# A nanobody against an Anaerobacillus Fe-S oxidoreductase

The target is an Fe-S oxidoreductase from Anaerobacillus.

Target sequence: MALNLRMDHKTKTWIKKKGNYLTIKTVRVAGCCVGRPIDLLTKVGKPNELKMFHQISLDDITVYVQKGVNFKNDQITLNLFGIGLFKIITAEATSRF

Starting nanobody (VHH), numbered sequentially rather than by an antibody scheme: QVQLQESGGGLVQPGGSLRLSCAASGSTSSIVTTGWYRQVPGKERELVATIDGDGNTNFADSARGRFTISRGNAKNTVYLQMNNLKPEDTAVYYCWSILRGPWNRNTWGQGTQVTVSS

A model of the two together, with the target as the first chain:
């Protein structure tokens, strides 16, 4: 397992509430700008094709991360944000080369 | 999708002020939160401030009392007013938004440099 997945307790708790699975994939990064933030997509649940994803277990949570993407420090950080009645998990990372 | 464009960065003396702007274009109705992160080279990005669709704001401790965040009249532009700037505020500032959809997503601007130096 090469990826470092970071999140706080409230984020873990919310993922568990939603069924213990999270899928993360990338949008293709426009060309250059090493070291800038990467746009990541998140969805509660498992992906359709498991073989296209790394599987990372953290406590009781399983996170699927799209293969073939290079992140600085091999790190992804998950955050929980709320808007009124809704909460959203976001994923952030930094491009490597 | 949504594109974010920052402006307003630059060189300023300690104690000075800058106003950063973030203009959103595209499918902006999907935006649920907009905010600012900053990054010093070699360090992790840190959240600076957020504003949600209801106008609720949050600030990092490092920004408390010095920075404000607001939305423009058309709600597609978000401003970060930075007052009493210190050398420690030197960083690349990224506008950032959370988008809701079949997949939830962060989206990031390209960044604008703020340098606080005498």

All the structures and effects on binding described here are inferred by computation, and none has been observed in an experiment.

## The middle of CDR3 and neighbouring CDR1

The first variant, p.Trp103Lys in the binder's CDR3, is predicted to be very harmful. In the starting design, Trp103 lies against the target's strand residues Thr23, Lys25, Leu41, Thr42 and Lys43. With lysine in its place, the nanobody can no longer be placed reliably on the target. An indole offers a broad, flat surface for leucine and the aliphatic stems of lysines to rest on, and losing that surface is the likely cause. The starting design remains the parent, the design on which the next mutation is made.

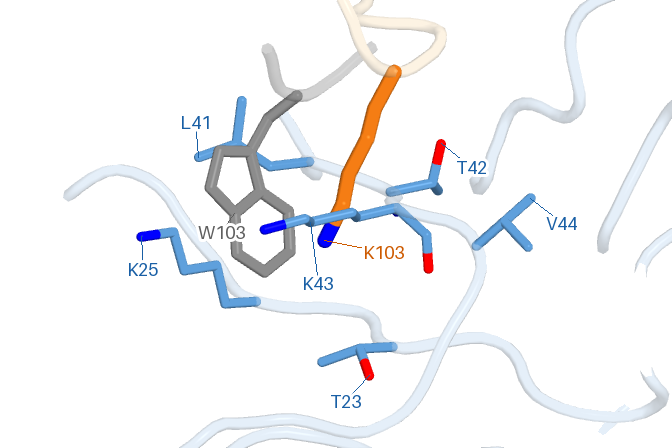
The p.Trp103Lys variant laid onto the parent's pose, with the old side chain in gray, the new one in orange, and target Thr23, Lys25, Leu41, Thr42, Lys43 and Val44 in blue. Here and below, any dashes link polar atoms that lie close in one sampled model; some don't hold up in repeat predictions, and the text doesn't count them.

Next door in CDR3, p.Pro102Val is predicted to be helpful. Proline only grazes target Lys43, and valine makes similarly light contact with Thr42 and Lys43, so the contacts hardly explain the gain. Removing the proline ring may let the backbone beside Trp103 settle more comfortably. This variant becomes the parent.

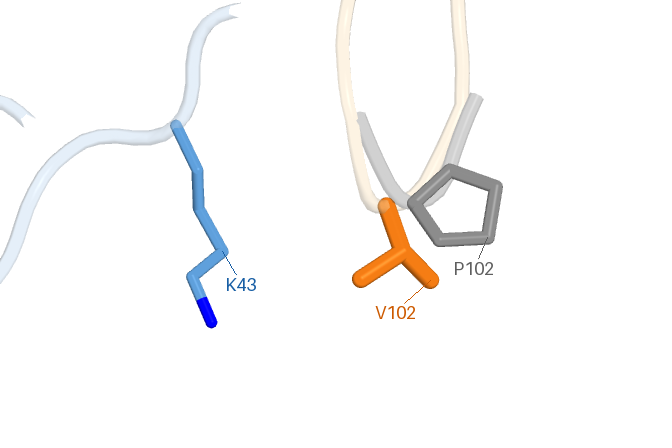
The p.Pro102Val site beside target Lys43.

In CDR1, p.Thr33Ile is predicted to be helpful as well. Thr33 has no consistent contact with the target, whereas isoleucine reaches target Phe81 and Ile83. Binder Val32 also comes to rest on Ile83, while binder Arg100 gives up a hydrogen bond to the backbone of target Phe86. Isoleucine keeps threonine's beta branch but is longer and has no hydroxyl, which plausibly suits this hydrophobic patch. Ile33 is carried forward with Val102.

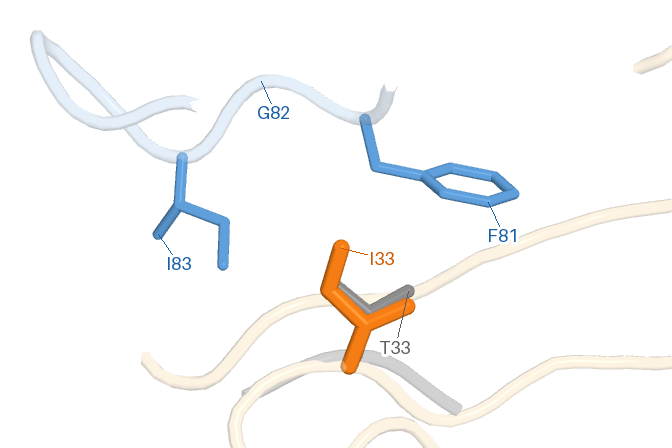
The p.Thr33Ile site with target Phe81, Gly82 and Ile83.

## The flanks of CDR3

The mutation p.Ile98Val, near the start of CDR3, is predicted to be harmful. Valine touches the same target residues as isoleucine, namely Phe81, Ile88 and Thr90, but is shorter by a carbon. Elsewhere, binder Val32 and Ile33 lose target Ile83, and framework Arg45 no longer lies against target Glu92. The shorter side chain may seat this parent a little differently, although its own contacts do not show why it fares worse. The parent is unchanged.

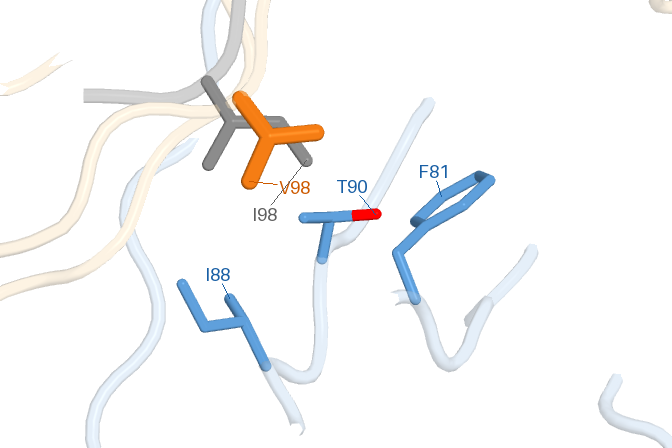
The p.Ile98Val site with target Phe81, Ile88 and Thr90.

Combining p.Arg100Ser/p.Val102Ile/p.Thr107Glu, all in CDR3, is predicted to be harmful. Arg100 lies across target Phe86 and Ile88, while the short serine only just reaches Ile88. Ile102 stays as peripheral as valine. Glu107 loses threonine's hydrogen bond to target Asp39 and brings a negative charge near that carboxylate. Binder Arg45 also loses its packing and salt bridge with target Glu92 and its hydrogen bond to Thr94. Lost packing and charge repulsion are both reasonable suspects, but the blame cannot be assigned to one mutation, and none is kept.

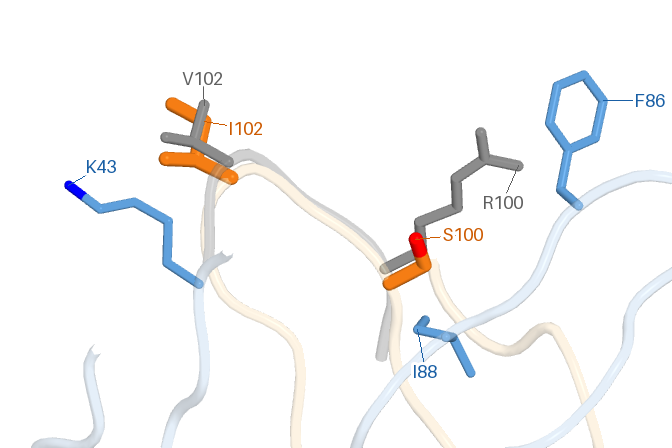
The p.Arg100Ser/p.Val102Ile mutations with target Lys43, Phe86 and Ile88.

The variant p.Ser30Gly/p.Ile98Val/p.Asn106Ser, spanning CDR1 and CDR3, is predicted to be helpful. Position 30 makes no lasting contact as either serine or glycine. Val98 holds on to target Ile88 and Thr90 but no longer meets Phe81. Ser106 keeps the main-chain hydrogen bond with target Leu40, while giving up asparagine's packing against Thr90 and its hydrogen bond to the Ala91 backbone. Binder Val32 and Ile33 lose target Ile83, and binder Arg105 loses target Val27.

These losses do not explain an improvement. Since p.Ile98Val alone is unfavorable, one or both of its companions presumably compensate or change its effect. Glycine might relax CDR1, or serine might fit more easily against the target, but neither is tested alone. All three mutations enter the parent.

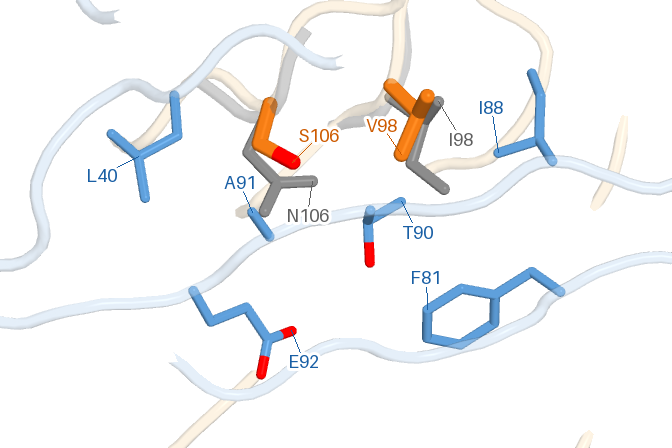
The p.Asn106Ser/p.Ile98Val mutations with target Leu40, Phe81, Ile88, Thr90, Ala91 and Glu92.

On this new parent, p.Ser106Tyr is predicted to be strongly harmful. Tyrosine packs against target Thr90, but the main-chain hydrogen bond to Leu40 disappears, as does the bond from framework Trp108 to the backbone of target Ile38. Binder Arg100 regains its bond to the target's Phe86 backbone. The likely reading is that the ring is too bulky for a place where the two backbones must approach closely, and wedges them apart. Ser106 stays.

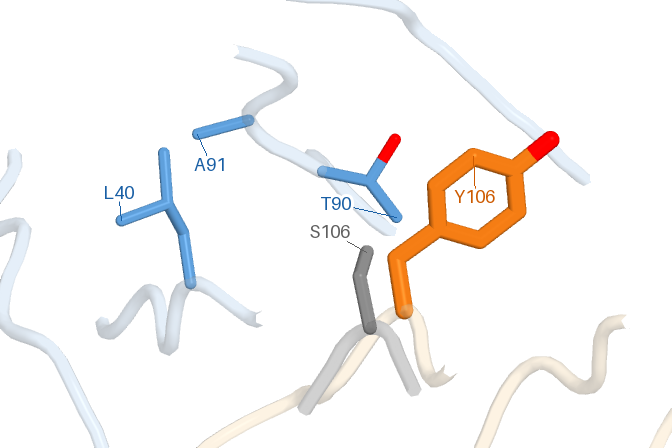
The p.Ser106Tyr site with target Leu40, Thr90 and Ala91.

The mutation p.Val98Thr is predicted to be very harmful. Threonine has nearly the shape of valine and still meets target Thr90, but it loses Ile88. Gains elsewhere, from binder Arg100 to the target's Phe86 backbone and from binder Arg105 to target Val27, do not make up for it. Replacing a methyl with a hydroxyl probably puts a polar group in a nonpolar setting, where it sheds water without finding a partner. The parent keeps Val98.

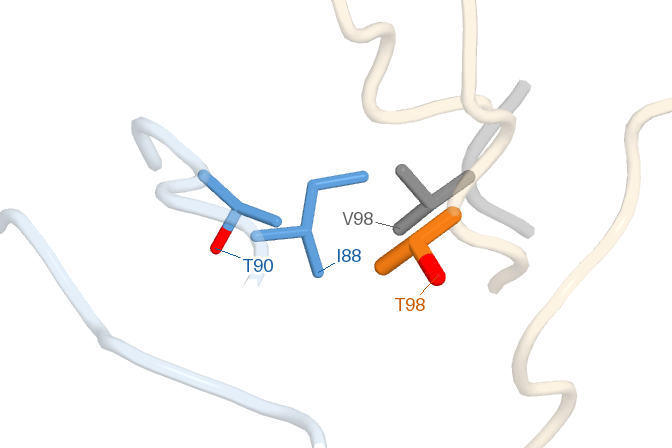
The p.Val98Thr site with target Ile88 and Thr90.

## The CDRs across the target's strands

Back in the middle of CDR3, p.Trp103Asp is predicted to be severely harmful. Aspartate forms a salt bridge with target Lys25 and still touches Leu41 and Lys43, but Thr23 and Thr42 are lost. Binder Trp96 picks up target Thr90, and binder Arg105 picks up Val27. An acid looks like a natural match for the lysines here, yet a salt bridge apparently cannot replace the area covered by the indole. The variant is dropped.

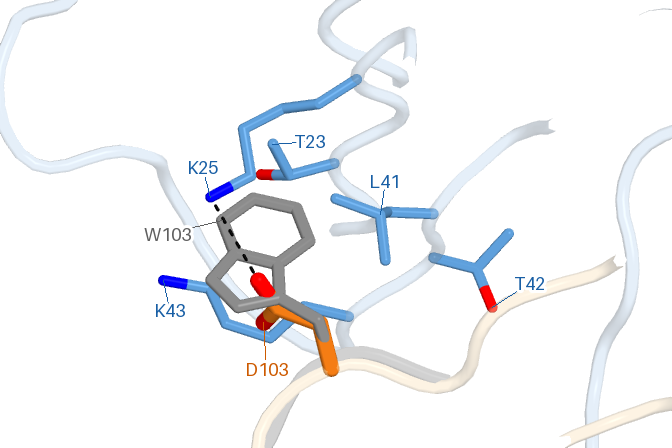
The p.Trp103Asp site with target Thr23, Lys25, Leu41, Thr42 and Lys43.

With a mutation in each CDR, p.Val32Ile/p.Thr50Glu/p.Ser106Tyr is predicted to be very harmful. Position 32 trades a glancing contact with target Ile88 for one with Phe86, and position 50 goes from brushing Phe81 to brushing Gly82, Ile83 and Gly84. Tyr106 lies on Ile88 and Thr90 and lacks the backbone bond to Leu40.

The whole nanobody shifts. Binder Ile33 moves from target Phe81 to Phe86, and binder Tyr37 and Leu47 meet Phe81 and Ile83, respectively. Framework Glu44 loses its salt bridge with target Arg6, and Arg45 leaves target Pro37. Tyr106 is damaging by itself and could account for the outcome, so the other two mutations remain hard to judge. The parent stands.

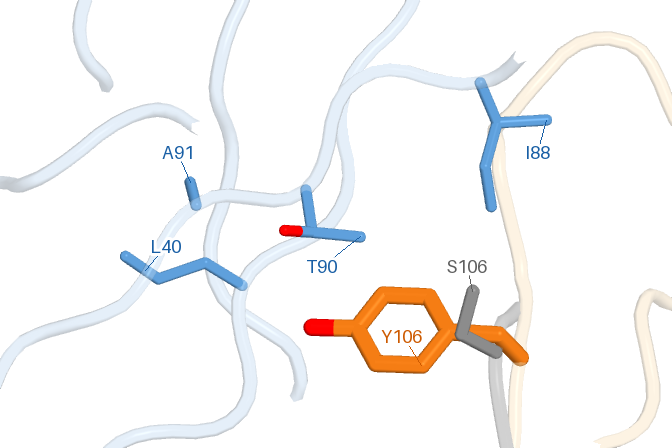
The p.Ser106Tyr site with target Leu40, Ile88, Thr90 and Ala91, the parent laid onto the variant's pose.

The combination p.Thr50Gly/p.Arg100Tyr/p.Ser106Arg, in CDR2 and CDR3, is predicted to be strongly harmful too. In the parent, Thr50 skims target Phe81, Arg100 rests on Ile88 and Ser106 pairs with the Leu40 backbone. The variant has no dependable binding geometry, so its contacts cannot be read. A long arginine at 106 could crowd the backbone pairing as tyrosine seems to, though this variant does not isolate that effect. Nothing is carried forward.

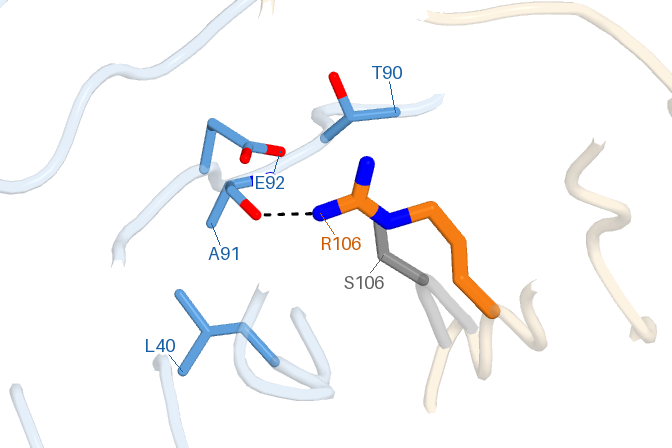
The p.Ser106Arg site with target Leu40, Thr90, Ala91 and Glu92.

Taken alone, p.Arg100Tyr is predicted to be harmless, about level with the parent. Tyrosine keeps the contact with target Ile88 and adds Phe86. Binder Val32 and Ile33 regain target Ile83, and Val102 settles against target Lys43. Either an aromatic ring or arginine's aliphatic stem seems able to cover this hydrophobic spot, and the added contacts bring no clear advantage. This points to position 50 or 106 as the trouble in the preceding variant. Arg100 is retained.

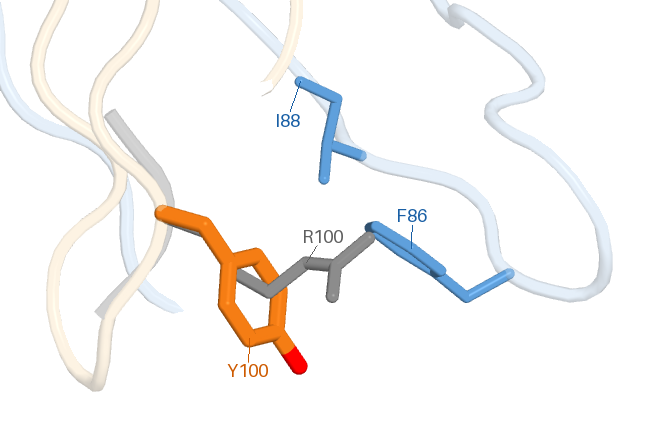
The p.Arg100Tyr site with target Phe86 and Ile88.

## CDR3 along the target's Leu40 to Lys43 strand

The variant p.Trp103Ser is predicted to be very harmful. Serine is far too small to span the target surface that tryptophan covers, from Thr23 and Lys25 across to Leu41, Thr42 and Lys43, and no trustworthy pose emerges. Because serine is uncharged, the result suggests that the missing ring matters more than the charge of its replacement. Trp103 stays.

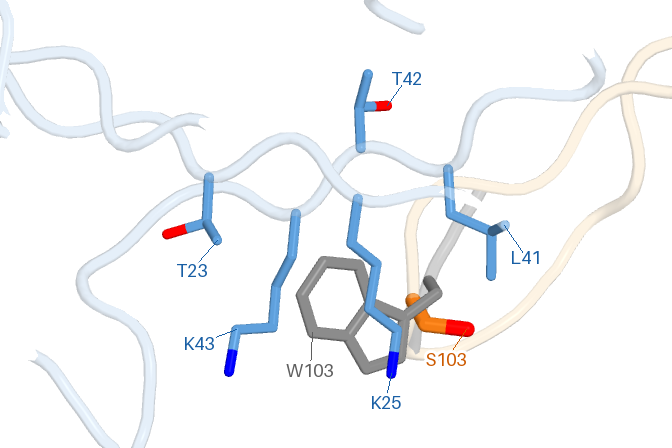
The p.Trp103Ser variant laid onto the parent's pose, with target Thr23, Lys25, Leu41, Thr42 and Lys43.

One residue along, p.Asn104Thr is predicted to be harmless, with no real change either way. Like asparagine, threonine makes a main-chain hydrogen bond with target Thr42 and touches Ile88. Binder Val32 and Ile33 recover target Ile83, while Arg100 comes off target Ile88. The hydrogen bond needs no particular side chain, and threonine is comfortable in an extended backbone, which probably explains the tolerance. The parent keeps Asn104.

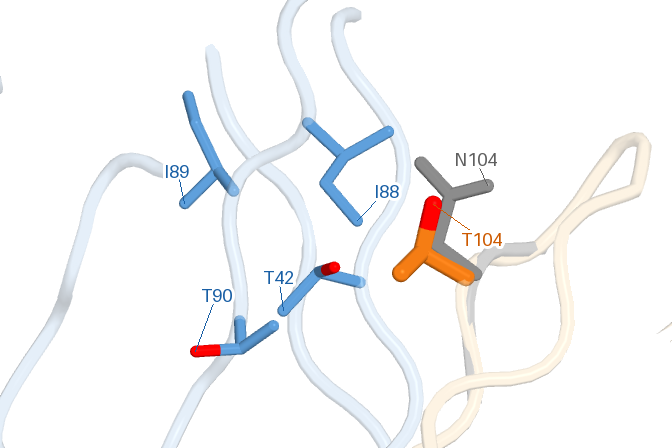
The p.Asn104Thr site with target Thr42, Ile88, Ile89 and Thr90.

The mutation p.Val102Glu is likewise predicted to be harmless and essentially neutral. Where valine only brushes target Thr42 and Lys43, glutamate forms a salt bridge with Lys43, and binder Arg100 adds a hydrogen bond to the target's Phe86 backbone. Ion pairs at the rim of an interface compete with water and often yield little, which may be the case here. Val102 remains.

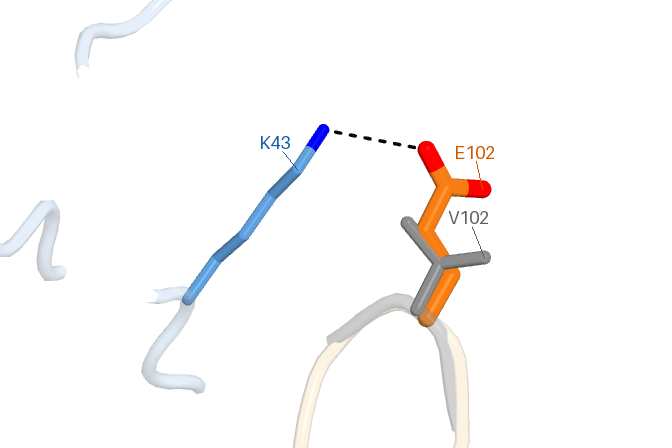
The p.Val102Glu site beside target Lys43.

For p.Trp103Asn, the effect is predicted to be severely harmful. Tryptophan's packing across the target strands gives way to a complex with no well-defined arrangement. An amide is planar and can donate a hydrogen bond, as an indole can, but it is much smaller and more polar. Again the inference is that this site needs a broad nonpolar face, and the mutation is discarded.

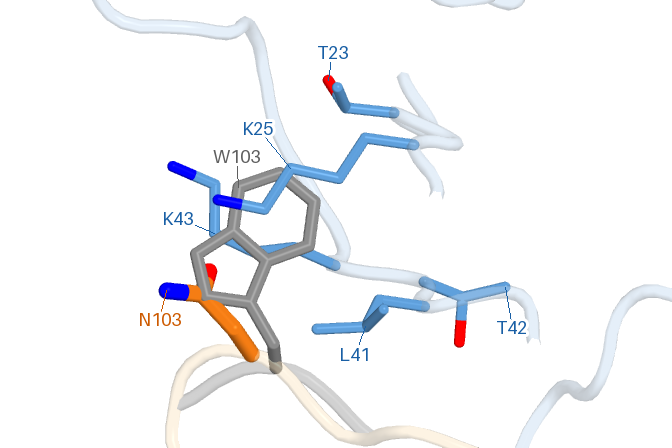
The p.Trp103Asn variant laid onto the parent's pose, with target Thr23, Lys25, Leu41, Thr42 and Lys43.

Together, the CDR3 mutations p.Val98Gln/p.Ser106Leu/p.Thr107Val are predicted to be very harmful. Gln98 keeps target Ile88 but loses Thr90. Leu106 lies against Phe81 and Ile88 instead of bonding to the Leu40 backbone, and Val107 loses threonine's faint contact with Asp39.

The nanobody moves, with Ile33 sliding from target Phe81 to Phe86 and Leu47 arriving at target Gly82 and Ile83. Framework Glu44 and Arg45 part from target Arg6 and Pro37, respectively. A polar residue at 98 and a bulky one at 106 both echo earlier unfavorable variants, but their shares cannot be separated. The parent is retained.

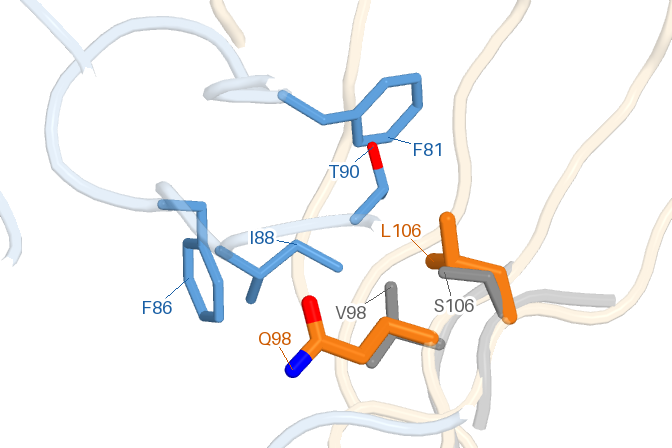
The p.Ser106Leu/p.Val98Gln mutations with target Phe81, Phe86, Ile88 and Thr90, the parent laid onto the variant's pose.

## The whole interface

The best design carries p.Ser30Gly/p.Thr33Ile/p.Ile98Val/p.Pro102Val/p.Asn106Ser. It is predicted to be far better than the starting nanobody, and its interface is modelled with confidence.

Final sequence: QVQLQESGGGLVQPGGSLRLSCAASGSTSGIVITGWYRQVPGKERELVATIDGDGNTNFADSARGRFTISRGNAKNTVYLQMNNLKPEDTAVYYCWSVLRGVWNRSTWGQGTQVTVSS

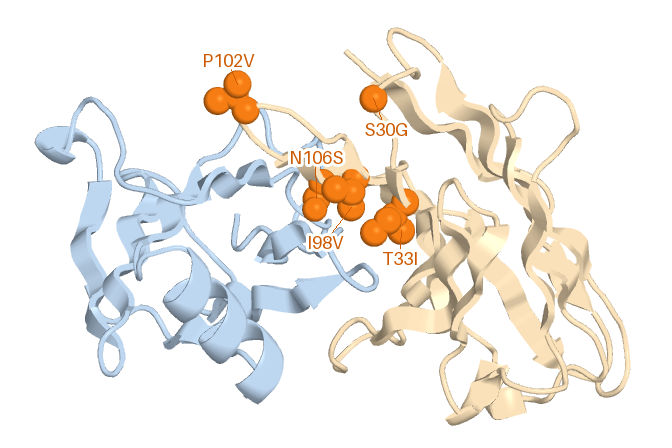
The whole final complex, with the target in pale blue, the binder in pale orange and the side chains that differ from the start as orange spheres.

The predictions favor a binder whose CDR3 runs alongside a target strand, pairing backbone to backbone through position 104 with Thr42 and position 106 with Leu40. Trp103 appears to anchor this arrangement. Lysine, aspartate, serine and asparagine all fare far worse there, although other aromatics are untested. Position 104 accepts asparagine or threonine. Position 106 favors a small side chain, and every variant carrying tyrosine, arginine or leucine there does much worse.

Over the target's Phe81, Ile88 and Thr90, the predictions favor aliphatic side chains: isoleucine at binder position 33, and isoleucine or valine at 98 depending on the accompanying mutations. Binder Trp96 also covers Phe81. Around this core, binder Arg105 pairs with target Asp39 and binder Glu44 with target Arg6, while framework Arg45, Tyr94 and Trp108 gather on target Pro37. These surrounding residues and Trp96 are never mutated, so their importance is inferred from the structure alone.

Binder positions 100 and 102 are more permissive, accepting arginine or tyrosine at the former and valine or glutamate at the latter, with valine preferred to proline. What the predictions advise against is losing the ring at 103, putting a polar group at 98, crowding 106, and assuming that an added salt bridge or contact makes a better design.